The target is the glucitol operon activator protein of Escherichia coli.

Target sequence: MVSALITVAVIAWCAQLALGGWQISRFNRAFDTLCQQGRVGVGRSSGRFKPRVVVAIALDDQQRIVDTLFMKGLTVFARPQKIPAITGMHAGDLQPDVIFPHDPLSQNALSLALKLKRG

Starting antibody Fv, with heavy (HC) and light (LC) chains each numbered sequentially: VH: QVQLVQSGAEVKKPGASVKVSCKASGYTITYLIIHWVRQAPGQGLEWMGRIFPKLGATKYAPRLQDRVTMTRDTSTSTVYMELSSLRSEDTAVYYCARLLKYYSDDDYWGQGTTVTVSS VL: DVVMTQSPLSLPVTLGQPASISCKSSQSLDFGDFPADLNWFQQRPGQSPRRLIYEASNRASGVPDRFSGSGSGTDFTLKISRVEAEDVGVYYCMQMTQTPFTFGQGTRLEIK

Backbone model:
């Protein structure tokens, strides 16, 4: 009984570590692809007991958004996504509350990405 | 590069509605955020709201939100501002504008549309 | 709403002399260590407004270097080092930190 409970807990813990490793690897590959396309601004946003949010945007020489990376979630199952609504926009036209109208954490992450210039 | 051309002057009676157009040329309006700003005769500037044509997303100044509606037609690169229940206090020049944040690139302002509300 | 208060509202200036316009906000416009999103616009008689300053202190493209902006928090200043005849018009500060975006009342600059 006790050894079986310990064994299940160890297996569950190892599975959580492996899933976390895959999530980080997926994010890093998506981020590396983003960096190959231009200047990248990155913003993170988190709160106590709230989802973590990462927003990254890649800009060309004309300050247009050529690619995006968005990840939001509390768990290892959160996956990198795109923000297709803003691809093609000039970065100076963006207003985060238009893009994420009911999501303050994502608004803040996008705001930081817009203000933090890579380089 | 971008020109914002507005519709012509309007004379309206109290209680009527007015719809002002703002057409972008030389660029698709889809990726711009267009602001509306008005100026009563001899007075200062008042921000009325903005629209993001790609999503149709709007934000209005609270003073006007029950009377103002902003719409778009991306196929003609045109945005519209409609103000209902007109009062004499709504007599003003109405501007559409692209207002950038964070960059020295040019803003664009429409030529202004005079709306006169008189009985 | 963030209230923007300008002073003076009327500013007669002799050609070649400096001018200074103050703008105060009812709330801090700071966002961490980033510059405040405080803007200065010029409106010449009969024309649409034109941006002079963005992010409190950065000159917009094509704006002469006699114009400068400064300030943070709630207190901001536009300075013209030597006023020229083409500087006649009304000057507005504008915050774009939070909606609704708001302008100051305007400062009318005139040549004595």
């Amino acid at each position: 009984m006790v050894s079986a409970l310990i064994t299940v807990a160890v297996i569950a813990w190892c599975a959580q570590l492996a899933l976390g490793g895959w999530q980080i690897s997926r994010f890093n590959r998506a981020f590396d692809t983003l960096c190959q396309q231009g200047r990248v601004g990155v913003g993170r946003s988190s709160g106590r007991f709230k989802p973590r949010v990462v927003v990254a945007i890649a800009l060309d020489d004309q300050q247009r958004i050529v690619d995006t990376l968005f990840m939001k979630g509390l768990t290892v199952f959160a996956r990198p996504q795109k923000i297709p609504a803003i691809t093609g926009m000039h970065a100076g036209d963006l207003q985060p509350d238009v893009i994420f109208p009911h999501d303050p954490l994502s608004q803040n992450a996008l705001s930081l990405a817009l203000k933090l210039k890579r380089g | 590069q971008v020109q914002l051309v507005q519709s012509g002057a309007e004379v309206k009676k109290p209680g009527a509605s007015v719809k002002v157009s703002c057409k972008a040329s030389g660029y698709t309006i889809t990726y711009l955020i267009i602001h509306w700003v008005r100026q009563a005769p001899g007075q200062g500037l008042e921000w009325m709201g903005r629209i993001f044509p790609k999503l149709g997303a709007t934000k209005y100044a609270p003073r006007l939100q029950d009377r103002v509606t902003m719409t778009r037609d991306t196929s003609t690169s045109t945005v519209y501002m409609e103000l209902s229940s007109l009062r004499s206090e709504d007599t003003a020049v109405y501007y559409c504008a692209r207002l950038l944040k964070y960059y020295s690139d040019d803003d664009y302002w429409g030529q202004g549309t005079t709306v006169t509300v008189s009985s | 709403d963030v209230v923007m208060t300008q002073s003076p509202l009327s500013l007669p200036v002799t050609l070649g002399q400096p001018a200074s316009i103050s703008c105060k906000s009812s709330q801090s416009l700071d966002f961490g260590d980033f510059p405040a999103d405080l803007n200065w616009f010029q409106q010449r008689p009969g024309q649409s407004p034109r941006r002079l300053i963005y992010e409190a202190s950065n000159r917009a493209s094509g704006v002469p270097d006699r114009f400068s902006g400064s300030g943070s928090g709630t207190d901001f200043t536009l300075k013209i080092s030597r006023v020229e005849a083409e500087d006649v018009g009304v000057y507005y500060c504008m915050q774009m930190t939070q909606t609704p975006f708001t302008f100051g009342q305007g400062t009318r600059l005139e040549i004595k």

Every structure and every effect on binding described here is computed, not measured.

The first mutant combines HC K54L with LC T99D. HC Lys54, in CDR-H2, hydrogen-bonds to the backbone of target Pro84 and rests on Ala85, while LC Thr99, in CDR-L3, grazes target Asp97. Predicted binding is much weaker, and no reliable pose emerges. Leucine cannot make the side-chain hydrogen bond, and the new aspartate may repel target Asp97, so either edit could be responsible. The starting Fv remains the working design.

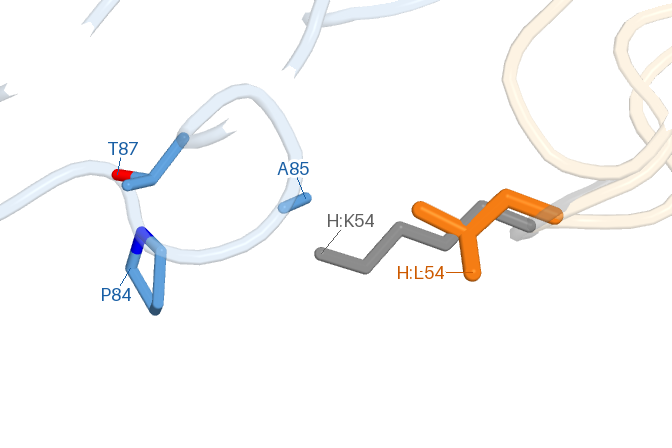
HC K54L beside target Pro84, Ala85 and Thr87, with the old side chain gray, the new one orange and the target residues blue. Each close-up shows one of several predicted models, with close polar atoms joined by dashes; the text counts only contacts that most of the models share.

HC R98Y/D105L changes two charged residues in CDR-H3. HC Arg98 forms a salt bridge with target Asp93, and HC Asp105 hydrogen-bonds to target His90. The mutant scores far below the working design and cannot be placed with confidence. Removing these polar partners is a plausible cause, though their separate contributions are unknown.

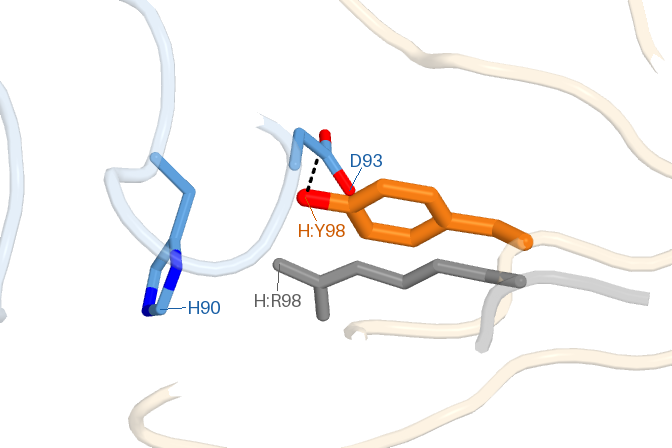
HC R98Y with target His90 and Asp93.

Next, HC Y102E is paired with LC F34W. HC Tyr102, in CDR-H3, lies against target Leu114 and Lys115, and LC Phe34, in CDR-L1, against target Leu112, Lys115 and Leu116. The modelled interaction gets weaker, leaving no dependable pose. Despite its lysine, this largely nonpolar patch may suit a ring better than a carboxylate, or the tryptophan may be too bulky.

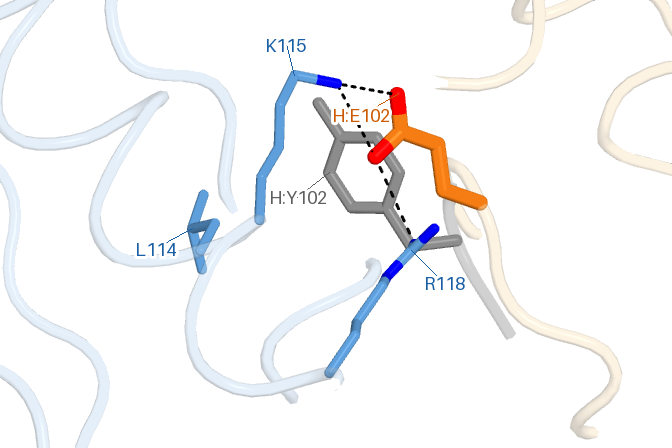
HC Y102E with target Leu114, Lys115 and Arg118.

HC K59N replaces a CDR-H2 lysine that only brushes target Asp97. Predicted binding is stronger, and this becomes the working design. The asparagine makes marginal contact with target Val98. Farther away, HC Tyr102 gains a hydrogen bond to target Ser111, and HC Tyr103 reaches target Lys117. The local contacts do not explain the gain, which may reflect a small shift in how the loops sit.

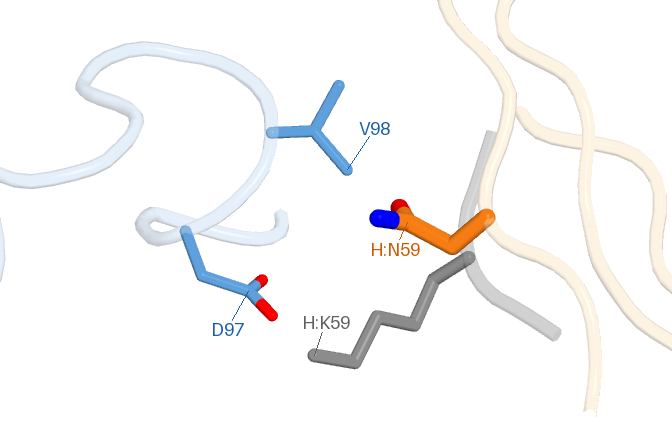
HC K59N with target Asp97 and Val98.

HC K54L/Y102W alters two loops. HC Lys54 now hydrogen-bonds to the backbone of target Pro84 and Ala85. HC Tyr102 bonds to target Ser111, pairs backbones with Gly92, and touches Leu94, Pro96, Leu114 and Lys115. The combination is predicted to be very harmful and yields no trustworthy pose. Both mutants containing K54L fare badly, which casts suspicion on that edit, but crowding by tryptophan is also possible.

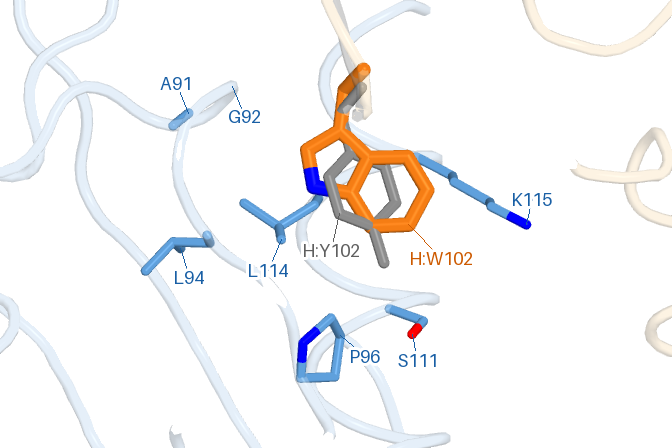
HC Y102W with target Gly92, Leu94, Pro96, Ser111, Leu114 and Lys115.

In HC Y31L with LC T99V, the edited residues are a CDR-H1 tyrosine covering target Gly88 and Met89 and the threonine near target Asp97. Predicted binding is essentially unchanged, and the pair is not kept. Leucine covers the same two residues, and valine stays peripheral. This patch apparently needs nonpolar contact more than an aromatic ring.

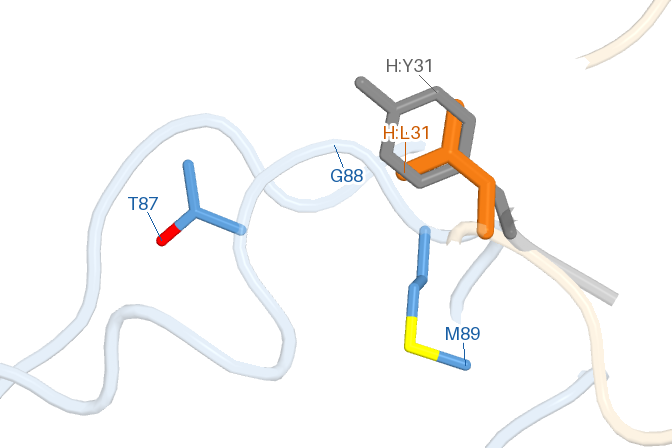
HC Y31L with target Thr87, Gly88 and Met89.

HC Y27W/Y31L repeats the leucine edit and also replaces CDR-H1 Tyr27, which touches and hydrogen-bonds to target Arg64. The modelled interaction gets stronger, and both edits are carried forward. HC Leu31 still covers target Gly88 and Met89, but HC Trp27 has no persistent target contact. The contacts offer no explanation; tryptophan might influence the loop's shape, though it is not tested alone.

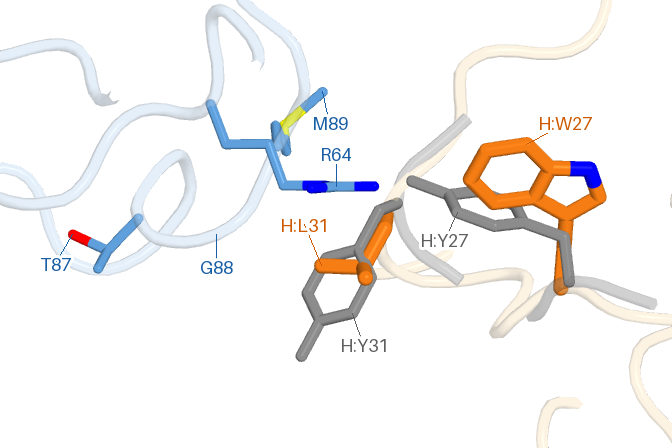
HC Y27W/Y31L with target Arg64, Gly88 and Met89.

HC L31T with LC P35E exchanges that leucine and a CDR-L1 proline at the edge of target Lys115. The mutant scores below the working design. Threonine keeps target Met89 but loses Gly88, and glutamate hardly engages the lysine. A shorter, more polar residue may cover the patch less well, and removing proline may loosen CDR-L1.

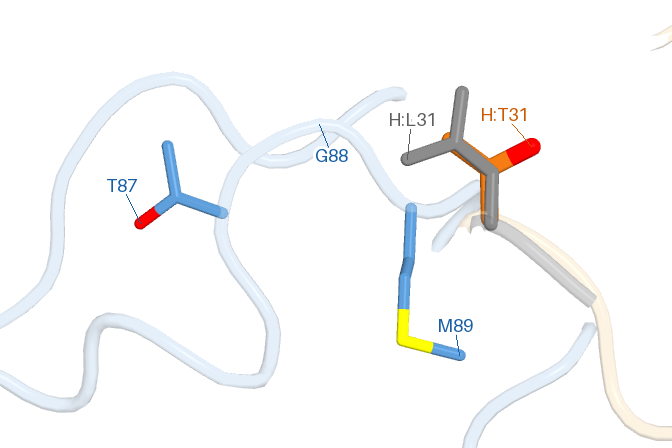
HC L31T with target Thr87, Gly88 and Met89.

HC K101Q is then combined with LC T99V, the edit near target Asp97. HC Lys101, in CDR-H3, makes a backbone-to-backbone hydrogen bond with target Gly92. Predicted binding is far weaker, with no credible pose. Since T99V was tolerated in an earlier pairing, K101Q is the likelier cause. Glutamine has the same backbone groups, so the lysine's charge or its effect on loop shape may matter.

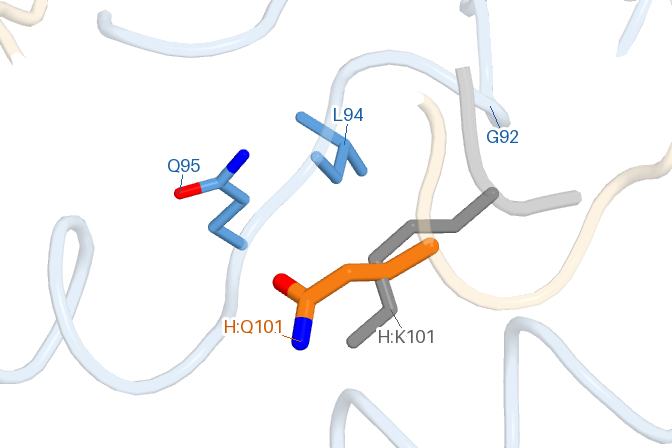
HC K101Q with target Gly92, Leu94 and Gln95.

HC Y103F removes the hydroxyl from a CDR-H3 tyrosine that contacts target Gln63, His90 and Ala91 and hydrogen-bonds to the backbone of Leu114. The edit is predicted to be harmless, but is not adopted. Phenylalanine sits among target Leu59, Gln63, Ala91, Leu114 and Arg118, and LC Glu55 gains a salt bridge to that arginine. These contacts may offset the lost hydrogen bond.

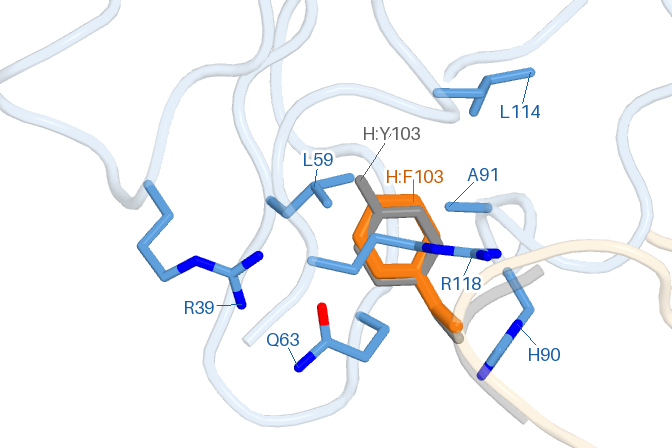
HC Y103F with target Leu59, Gln63, His90, Ala91, Leu114 and Arg118.

The next mutant joins HC A57I to LC F34Y. HC Ala57, in CDR-H2, just reaches target Val98, while LC Phe34 lies on target Leu112, Lys115 and Leu116. The modelled interaction gets slightly weaker. Isoleucine meets the valine more fully and tyrosine keeps the ring's contacts, but HC His35 loses its hydrogen bond to target Gln95, and HC Phe52 leaves target Ile99. The added bulk may displace neighbouring residues.

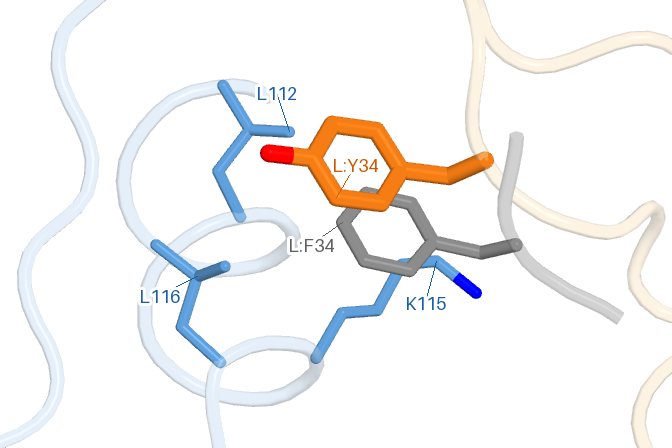
LC F34Y with target Leu112, Lys115 and Leu116.

HC H35S shortens the CDR-H1 histidine that bonds to target Gln95. It scores about level with the working design, which stays as it is. Serine makes no lasting target contact, while HC Lys101 comes to touch the glutamine. The histidine's hydrogen bond therefore seems dispensable.

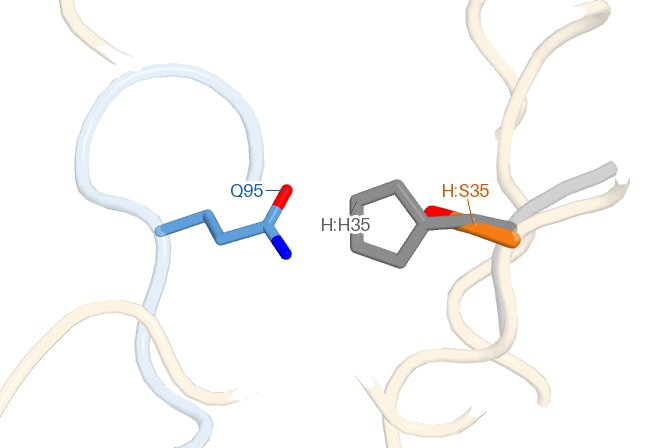
HC H35S with target Gln95.

HC K101P/Y102F changes both residues that pair backbones with target Gly92; the tyrosine also leans on target Leu114 and Lys115. The modelled interaction gets much weaker, and the pose is unresolved. Proline lacks an amide hydrogen and restricts the backbone, so it could disrupt this pairing, although the missing tyrosine hydroxyl may contribute.

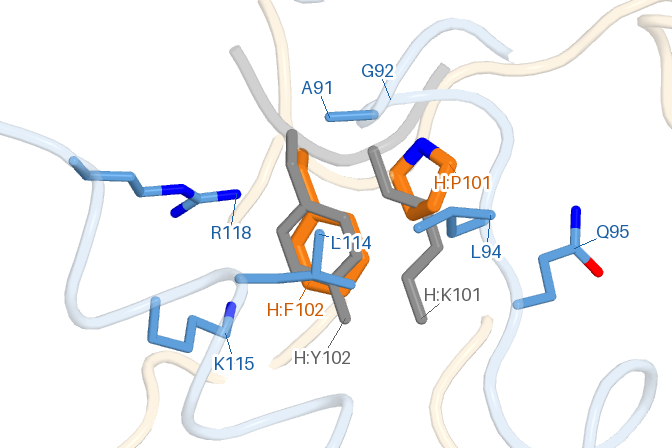
HC K101P/Y102F with target Gly92, Gln95, Leu114 and Lys115.

HC R50Y with LC F31Y introduces two tyrosines. HC Arg50, in CDR-H2, forms a salt bridge with target Asp97, hydrogen-bonds to Gln95 and touches Val98. LC Phe31, in CDR-L1, contacts target Ser111, Leu112 and Lys115. The pair is predicted to be helpful and enters the working design. HC Tyr50 lies against all three of the arginine's partners and hydrogen-bonds to both polar ones, while HC Asn59 gains a bond to target Asp97. LC Tyr31 retains only target Lys115. Ring packing and neutral hydrogen bonds may more than replace the salt bridge, but neither edit is isolated.

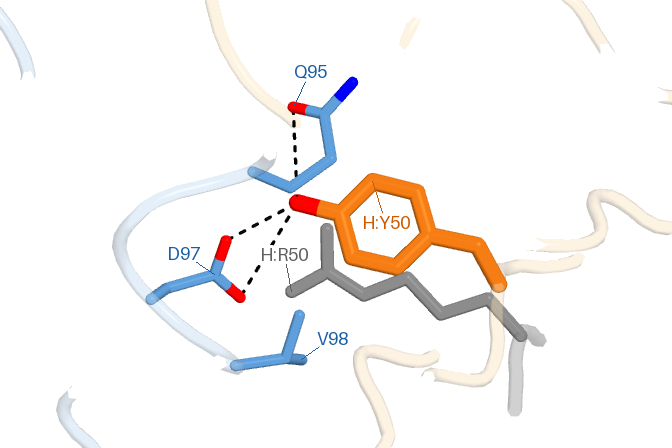
HC R50Y with target Gln95, Asp97 and Val98.

HC I33Y enlarges a CDR-H1 residue seated on target Leu94 and Gln95. Predicted binding is much weaker. Tyrosine adds contacts with target Met89, Asp93 and Val98 and a hydrogen bond to the Gln95 backbone. However, HC Leu31, Tyr50 and Tyr102 lose packing against target Met89, Asp97 and Leu114, respectively. A large ring in this central position probably gains its contacts at the expense of the surrounding fit.

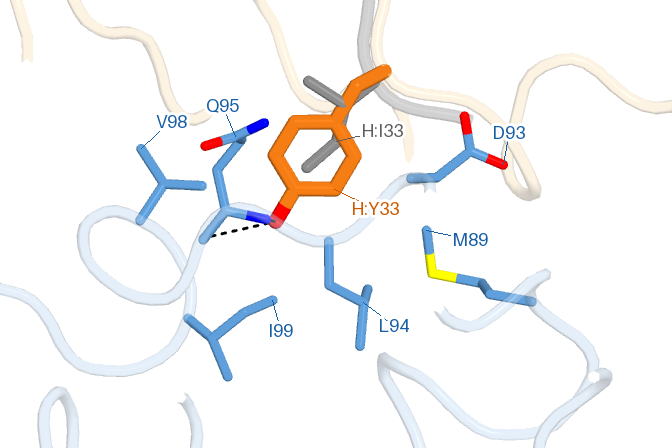
HC I33Y with target Met89, Asp93, Leu94, Gln95 and Val98.

HC L31M puts a more flexible side chain where leucine covers target Gly88 and Met89. The modelled interaction changes little, and leucine is retained. Methionine touches only the glycine, while HC Leu55 gains contact with target Ile99. Along with the earlier variants, this suggests that several sizeable, mostly nonpolar residues can serve here.

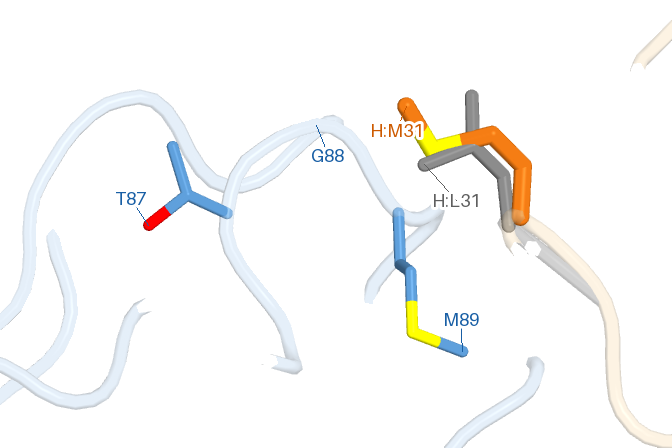
HC L31M with target Thr87, Gly88 and Met89.

HC Y50R/A57L restores arginine in place of the tyrosine bonded to target Gln95 and Asp97, and enlarges the alanine now resting on target Val98. This mutant scores below the working design. The salt bridge returns and leucine touches the valine, but HC Phe52 loses target Ile99 and HC Leu55 loses target Ala85. The result fits a preference for tyrosine at HC 50, a small residue at HC 57, or both.

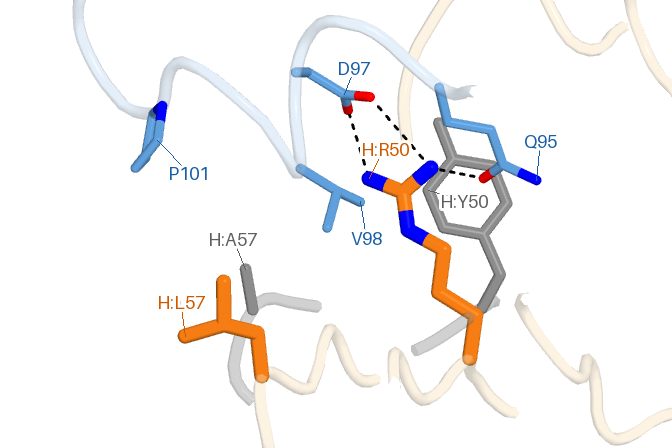
HC Y50R/A57L with target Gln95, Asp97, Val98 and Pro101.

The best design overall carries HC Y27W/Y31L/R50Y/K59N and LC F31Y. Its predicted binding is far stronger than that of the starting Fv, and its interface is modelled with moderate confidence.

Final sequence: VH: QVQLVQSGAEVKKPGASVKVSCKASGWTITLLIIHWVRQAPGQGLEWMGYIFPKLGATNYAPRLQDRVTMTRDTSTSTVYMELSSLRSEDTAVYYCARLLKYYSDDDYWGQGTTVTVSS VL: DVVMTQSPLSLPVTLGQPASISCKSSQSLDYGDFPADLNWFQQRPGQSPRRLIYEASNRASGVPDRFSGSGSGTDFTLKISRVEAEDVGVYYCMQMTQTPFTFGQGTRLEIK

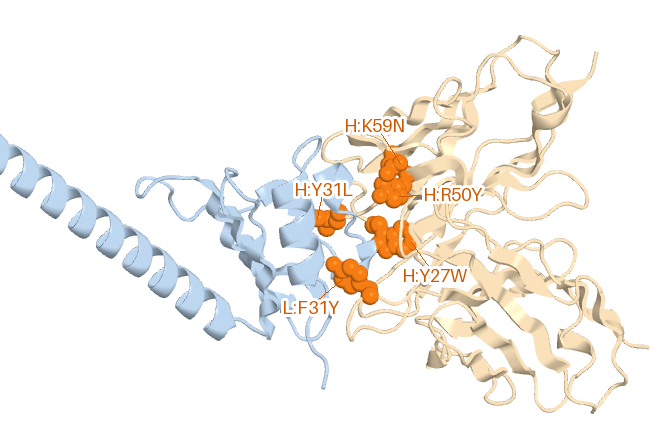
The final complex, with the target pale blue, the binder pale orange and the side chains that differ from the start as orange spheres.

The predictions favor a binder whose CDR-H3 lies along target His90 to Asp93. HC Arg98 supplies the salt bridge, Leu100 the nonpolar packing and Lys101 the backbone hydrogen bond. Aromatic residues at HC 102 and 103 and LC 31 and 34 cover the region around target Leu114 and Lys115, with either tyrosine or phenylalanine acceptable at HC 103.

Around target Gln95, Asp97 and Val98, the favored combination is neutral and hydrogen-bonding: HC Tyr50 and Asn59, beside the nonpolar Phe52 and a small Ala57. Target Gly88 and Met89 suit a sizeable hydrophobic residue at HC 31. HC Trp27 belongs to the best design without an evident contact role, and HC His35 appears optional.

The clearest single change to avoid is tyrosine in place of HC Ile33. Paired edits also argue, less directly, against replacing HC Lys54, Lys101 or Tyr102, removing the charges at HC 98 and 105, or enlarging HC 57. On this surface, the predictions favor preserving the fit of neighbouring loops over adding contacts at one residue.